Design review of a nanobody against an Aeromicrobium DUF192 protein

The starting design is a 113-residue nanobody (VHH) modelled against a DUF192 domain-containing protein from Aeromicrobium, or possibly one domain of it. All structures and binding effects described here come from computation, and none has been measured. Residues are numbered sequentially along each chain, without an antibody numbering scheme.

Target: MTRLIVDGRDVAPVEIADTARSRRRGLLGRDGIDGALWLRPCRHVHGLRMRFDLDIAHVTRSGHVIAVDVLRRNRLGSFQRGTASIIEAERGAFEQWGLVAGSHVAAEPAS

Starting design: QVQLQESGGGLVQAGGSLRLSCAASGNPDDLVNMGWYRQAPGKEREFVAAILGGVELYYADSVKGRFTISRDNAKNTVYLQMNSLKPEDTAVYYCASGNPDYWGQGTQVTVSS

Predicted complex (target, then binder):
Amino acid sequence: MTRLIVDGRDVAPVEIADTARSRRRGLLGRDGIDGALWLRPCRHVHGLRMRFDLDIAHVTRSGHVIAVDVLRRNRLGSFQRGTASIIEAERGAFEQWGLVAGSHVAAEPAS
Amino acid sequence: QVQLQESGGGLVQAGGSLRLSCAASGNPDDLVNMGWYRQAPGKEREFVAAILGGVELYYADSVKGRFTISRDNAKNTVYLQMNSLKPEDTAVYYCASGNPDYWGQGTQVTVSS
Repeated sequence: MTRLIVDGRDVAPVEIADTARSRRRGLLGRDGIDGALWLRPCRHVHGLRMRFDLDIAHVTRSGHVIAVDVLRRNRLGSFQRGTASIIEAERGAFEQWGLVAGSHVAAEPAS
Repeated sequence: QVQLQESGGGLVQAGGSLRLSCAASGNPDDLVNMGWYRQAPGKEREFVAAILGGVELYYADSVKGRFTISRDNAKNTVYLQMNSLKPEDTAVYYCASGNPDYWGQGTQVTVSS
């Protein structure tokens, strides 16, 4: 099981969407997610046809979080210069993990 | 700051066509993802169509095949071509951009039977 690491802390499971199909699918059809989905590469995100609201992090190639946002269902995502990948989670999850703009994030196998 | 101004609404008979325009100004980063929503009386605002990153097109199932979204980057304008209009398409149509959500003031489309 891959884990989301926020500032050196293991905070949650993370699914990696690194194929065109998995990135297009995203979280469509789900009522939630345990942990996060990390879309990479990805520069744009939307909540269209989603069943729940999302926390969204814009992440650079080096794992630096540029910005975090709430993306409501059926809304358009923002553009953020420098984005190489995007992390999605249920709305409110980032607060619980301490994931904020300026955080460093990584995906690591479970120890 | 983003400003969005819709135009092109009106009264049209069922089976007819209308072309809506959304003139946009403001920070270009906030205008990268744009779309159209609509709201009928007593209903929630619903998604109609979007153009993301200037190239990716999305449509609600209820309008797919009848509506076309497009964008003229030189004029910073997004269009919604609405064909084969039905009475259930009657609504106020809103242009939207980005997150945070920017909205125009809306344009009325009324489709009579």

The nanobody sits mainly on target loops, using both its CDRs and its framework. In CDR1, D29 and V32 lie against target F79, D29 forms a salt bridge with target R81, and N33 hydrogen-bonds to the backbone of target G77. In CDR2, L52 meets target H46, and Y58 covers target H46 and L48. In CDR3, N99 hydrogen-bonds to the backbone of target V70, and D101 pairs with target R75. From the framework, Y37 hydrogen-bonds to the target backbone at N74, while F47, D61 and W103 meet target L48, R49 and R75, respectively.

Variant 1. The predicted effect of G53D on binding, judged against the starting design, is a large reduction. G53 in CDR2 only grazes target H44, and with aspartate there the complex has no reliable pose. The position may lack room for a side chain, or the loop may need a backbone shape that glycine adopts most easily.

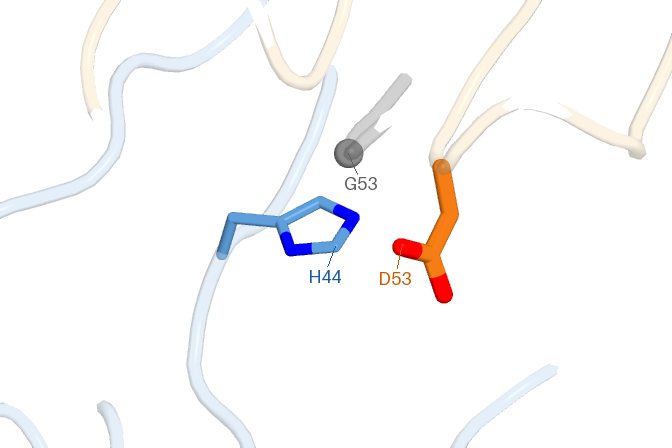
G53D beside target H44, with the old side chain in gray, the new one in orange and target residues in blue. In every panel, a dashed line is a polar contact in that particular model; the text follows the consensus of the predictions, so the two can differ.

Variant 2. Judged against the starting design, D29S+D101N confers diminished predicted binding. S29 in CDR1 loses the salt bridge to target R81 and most of its contact with target F79. N101 in CDR3 still rests on target R75 but cannot pair with its charge. Losing these salt bridges is a plausible cause, though the cost cannot be divided between the changes.

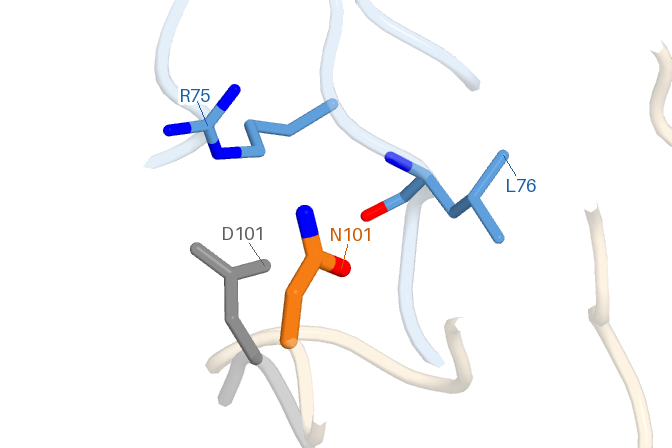
D101N with target R75 and L76.

Variant 3. Once G53N is made, the modelled interaction is severely undermined. The glycine's light contact with target H44 gives way to a complex that cannot be placed with confidence. Asparagine is about the size of aspartate but neutral, so charge alone is unlikely to explain variant 1.

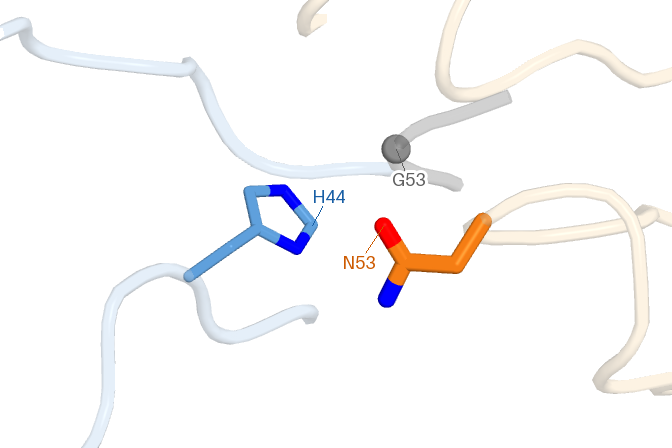
G53N beside target H44.

Variant 4. Y59M is predicted to behave as a badly compromised binder. Y59 in CDR2 has no consistent contact with the target, yet methionine there leaves no dependable pose. The contacts do not explain this, although the tyrosine may support the nanobody's own structure next to Y58.

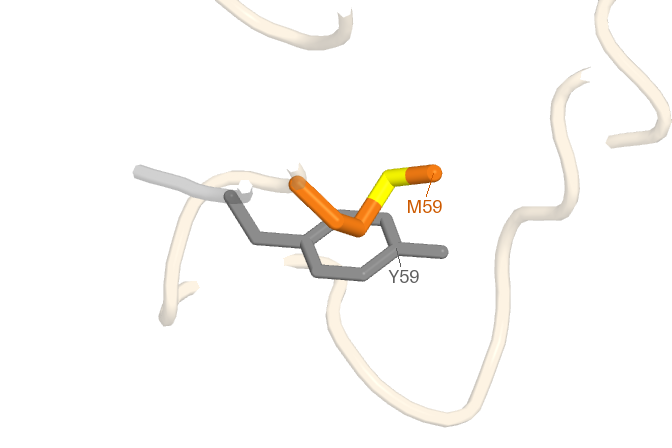
Y59M, with no target residue near enough to be drawn.

Variant 5. The computed effect of L52A+D101S, against the starting design, is a large reduction in binding. Alanine removes most of the CDR2 side chain that lies on target H46, and serine removes the CDR3 charge that pairs with target R75. No clear binding mode remains, and either change or both could be responsible.

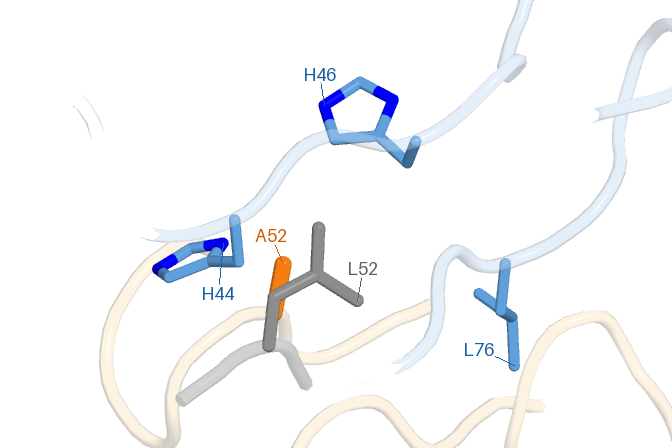
L52A with target H44, H46 and L76.

Variant 6. Judged against the starting design, G53Y confers greatly diminished predicted binding. An aromatic ring replaces the glycine near target H44, and again the pose is unresolved. Acidic, neutral polar and aromatic side chains now give the same result, which points to a need for glycine's small size or backbone freedom.

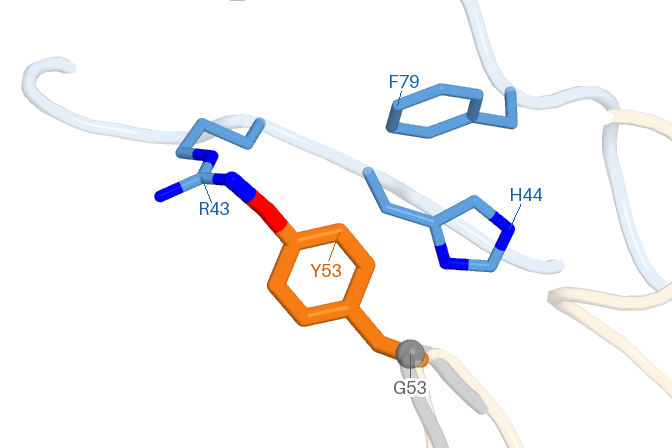
G53Y with target R43, H44 and F79.

Variant 7. Once L52N+Y59W is made, the modelled interaction is heavily undermined, with no trustworthy pose. Asparagine puts a polar amide where leucine lies against target H46, and tryptophan enlarges a residue with no regular target contact. Since Y59M alone is already damaging, the loss cannot be assigned to position 52.

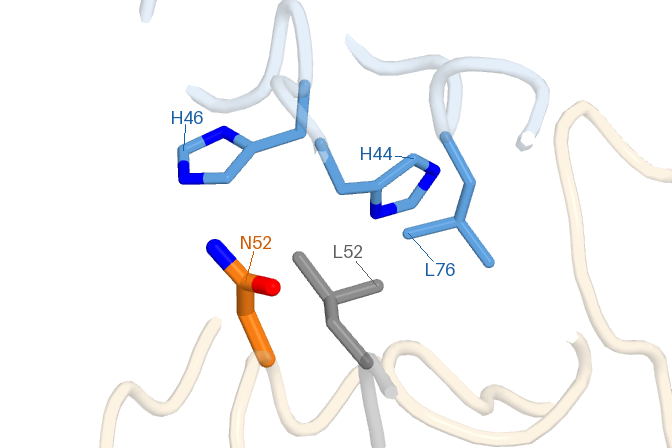
L52N with target H44, H46 and L76.

Variant 8. L52F+G54N is predicted to behave as an improved binder. In CDR2, where L52 meets only target H46, F52 lies against target H44, H46 and L76, a mix of rings and aliphatic surface that suits a broad hydrophobic side chain. Position 54 makes no lasting target contact as either glycine or asparagine, but it could influence the loop's shape, so the gain belongs to the pair. Both changes are carried forward as the best design so far.

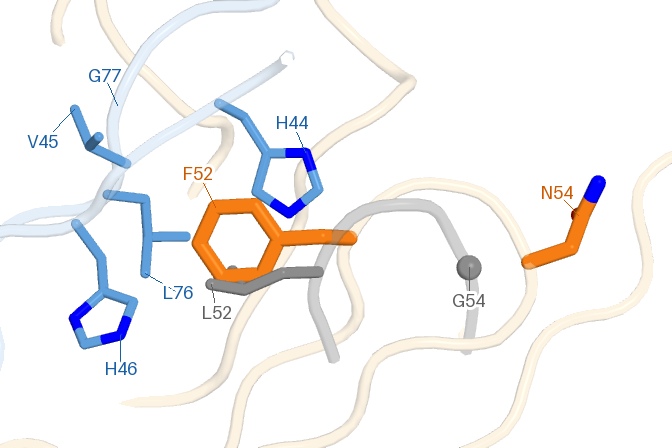
L52F+G54N with target H44, V45, H46, L76 and G77.

Variant 9. The predicted effect of A50G, judged against the best design so far, is a reduction in binding. The methyl group of A50 in CDR2 sits on target L76, which glycine hardly reaches. Binder P100 gains contact with target R75, but Y37 loses its hydrogen bond to target N74, N99 its backbone hydrogen bond to target L76, and D101 its salt bridge to target R75. The methyl group seems to help seat this whole target loop.

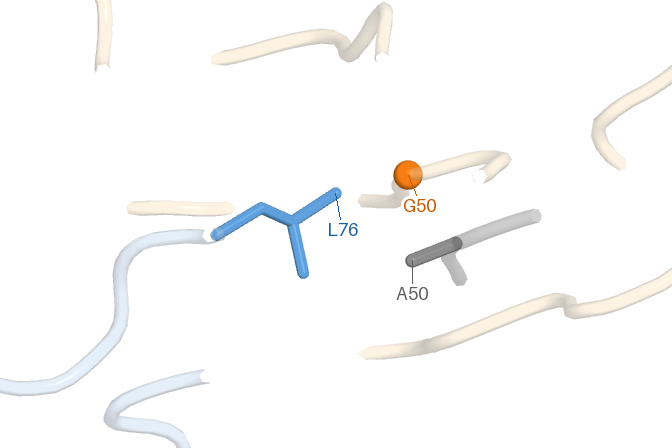
A50G beside target L76.

Variant 10. Judged against the best design so far, G35Y+D101Q confers sharply diminished predicted binding, and no pose is well supported. G35 in CDR1 just brushes target L76, so a tyrosine there may crowd the interface. Glutamine at 101 also gives up the charge that pairs with target R75. The two effects cannot be separated.

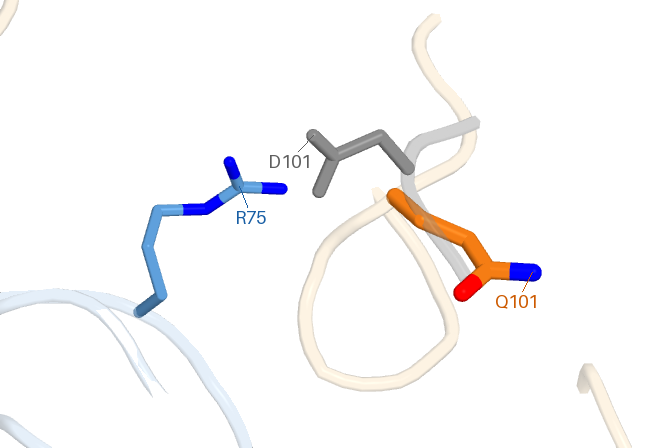
D101Q beside target R75, with the variant laid onto the earlier design's pose.

Variant 11. Once V55D is made, the modelled interaction is preserved at about the level of the best design so far. Neither valine nor aspartate at this CDR2 position stays in contact with the target, which probably explains why a new charge is tolerated. The change is not kept.

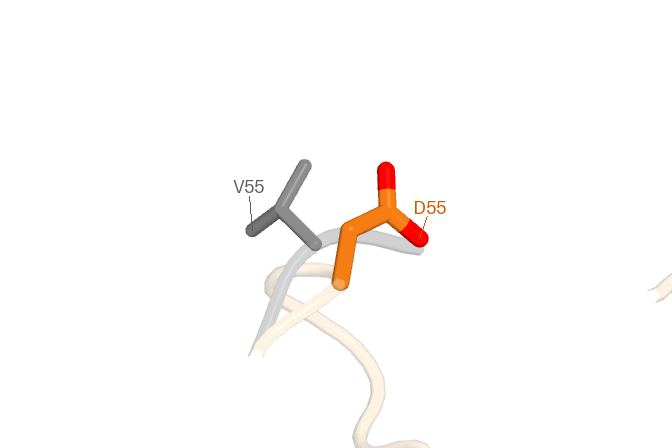
V55D, with no target residue near enough to be drawn.

Variant 12. S97T is predicted to behave as an improved binder. S97 in CDR3 skims target L76, whereas T97 has no persistent target contact. Elsewhere, binder N33 gains a hydrogen bond to the backbone of target S78. The benefit therefore looks indirect, perhaps because the branched threonine steadies the neighbouring loops. S97T joins L52F+G54N in the best design so far.

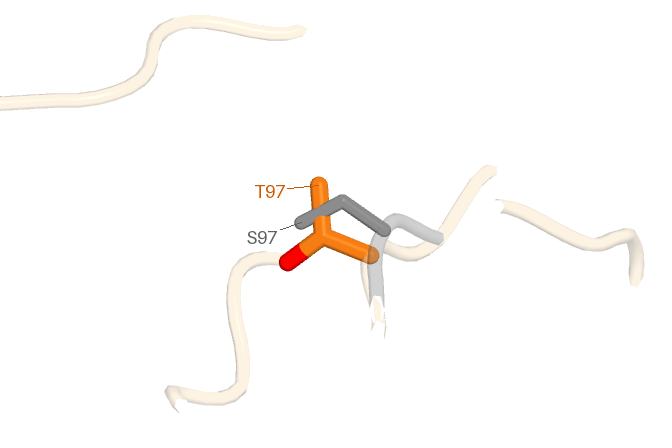
S97T, with no target residue near enough to be drawn.

Variant 13. The computed effect of D29L, against the best design so far, is a reduction in binding. Leucine keeps the contact with target F79 but cannot form the salt bridge to target R81, and binder N33 loses its hydrogen bond to target S78. Hydrophobic contact apparently does not make up for the missing charge.

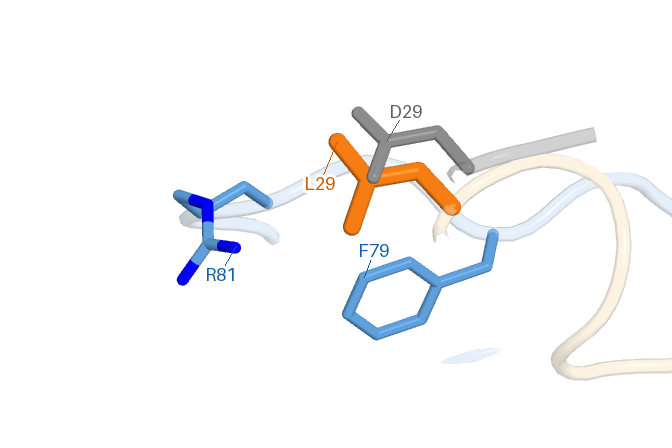
D29L with target F79 and R81.

Variant 14. Judged against the best design so far, F52L confers essentially no change in predicted binding. In this background leucine reaches target H44, H46 and L76, just as phenylalanine does. That cautions against crediting the ring alone for the gain in variant 8. F52 is retained.

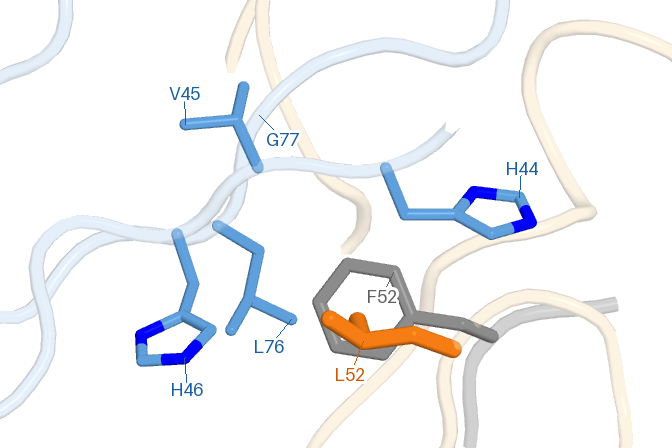
F52L with target H44, V45, H46, L76 and G77.

Variant 15. Once D29F is made, the modelled interaction is severely undermined. The ring lies against target F79 and R81, but the salt bridge is gone, as is the hydrogen bond from binder N33 to target S78. Touching the arginine appears to be a poor substitute for pairing with its charge.

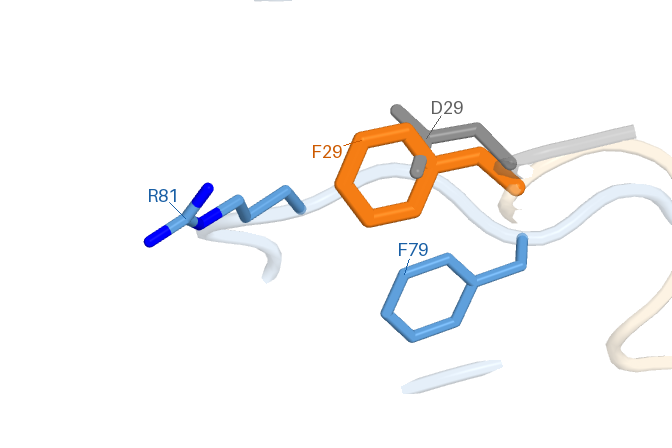
D29F with target F79 and R81.

Variant 16. Y58I is predicted to behave as an improved binder. At this CDR2 position, isoleucine contacts target H46 and L48, as tyrosine does, so the contacts alone do not explain the gain. A compact aliphatic side chain may simply fit better against the target leucine. Y58I is added to the best design so far.

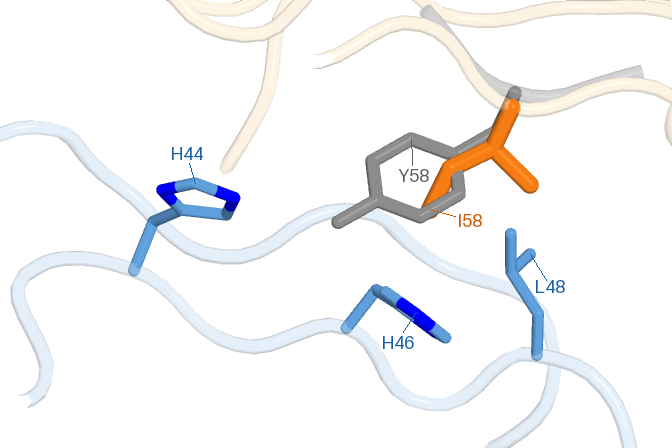
Y58I with target H44, H46 and L48.

Variant 17. The predicted effect of D29V, against the best design so far, is a large reduction in binding. Valine touches target F79 and R81 without a salt bridge, and target H44 trades its hydrogen bond with binder E56 for one with binder N33. Small and large hydrophobic residues both fare poorly at 29, suggesting that the lost charge is the shared problem, though it does not explain why leucine costs less.

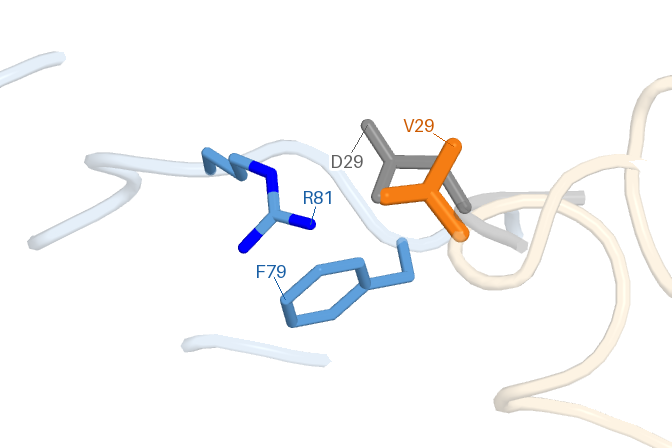
D29V with target F79 and R81.

Variant 18. Judged against the best design so far, which now carries I58, F52L confers diminished predicted binding. Leucine keeps target H44 and L76 but loses H46, and target H44 again switches its hydrogen bond from binder E56 to N33. The same change is neutral alongside Y58 in variant 14. Positions 52 and 58 both border target H46, so the larger phenylalanine may matter more once 58 is smaller. F52 stays.

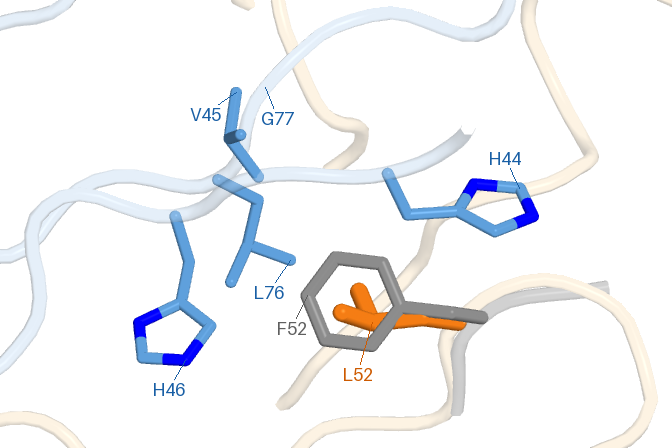
F52L in the I58 background, with target H44, V45, H46, L76 and G77.

The best design overall is variant 16, which carries L52F+G54N+S97T+Y58I. It has a confidently modelled interface and is predicted to bind far better than the starting design.

Final design: QVQLQESGGGLVQAGGSLRLSCAASGNPDDLVNMGWYRQAPGKEREFVAAIFGNVELIYADSVKGRFTISRDNAKNTVYLQMNSLKPEDTAVYYCATGNPDYWGQGTQVTVSS

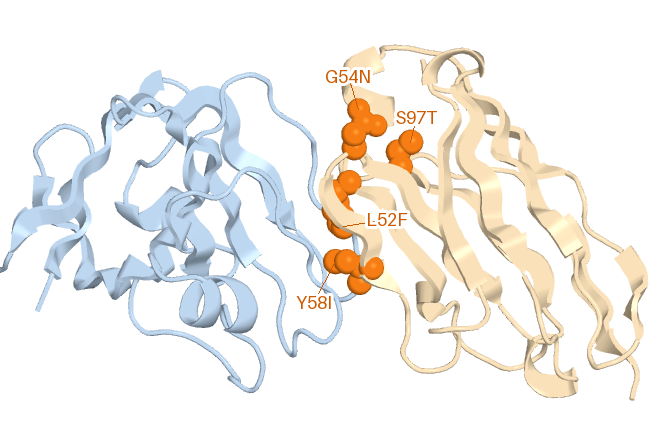
The final complex, with the target in pale blue, the binder in pale orange and the side chains that differ from the start as orange spheres.

For this target, the predictions favor a hydrophobic CDR2 surface over target H44, H46, L48 and L76, with acidic residues facing the surrounding arginines. On the binder, that means alanine at 50, isoleucine at 58 and, alongside that isoleucine, phenylalanine at 52. Threonine is favored at 97, apparently indirectly, while N54 is supported only as part of a pair. Aspartate at 29, paired with target R81, is the best-supported charge. D101 against target R75 also looks worth keeping, though it is only ever replaced together with another residue.

The final model also includes contacts that no variant tests directly. Binder N33, Y37 and N99 hydrogen-bond to the target backbone, E56 hydrogen-bonds to target H44, and D61 pairs with target R49. Binder V32, F47 and W103 rest on target F79, L48 and R75, respectively.

The predictions argue against adding a side chain at G53, trimming A50, making position 29 hydrophobic, or replacing Y59 despite its lack of target contact. Position 55 tolerates aspartate, and changes at 52 and 58 are best judged together.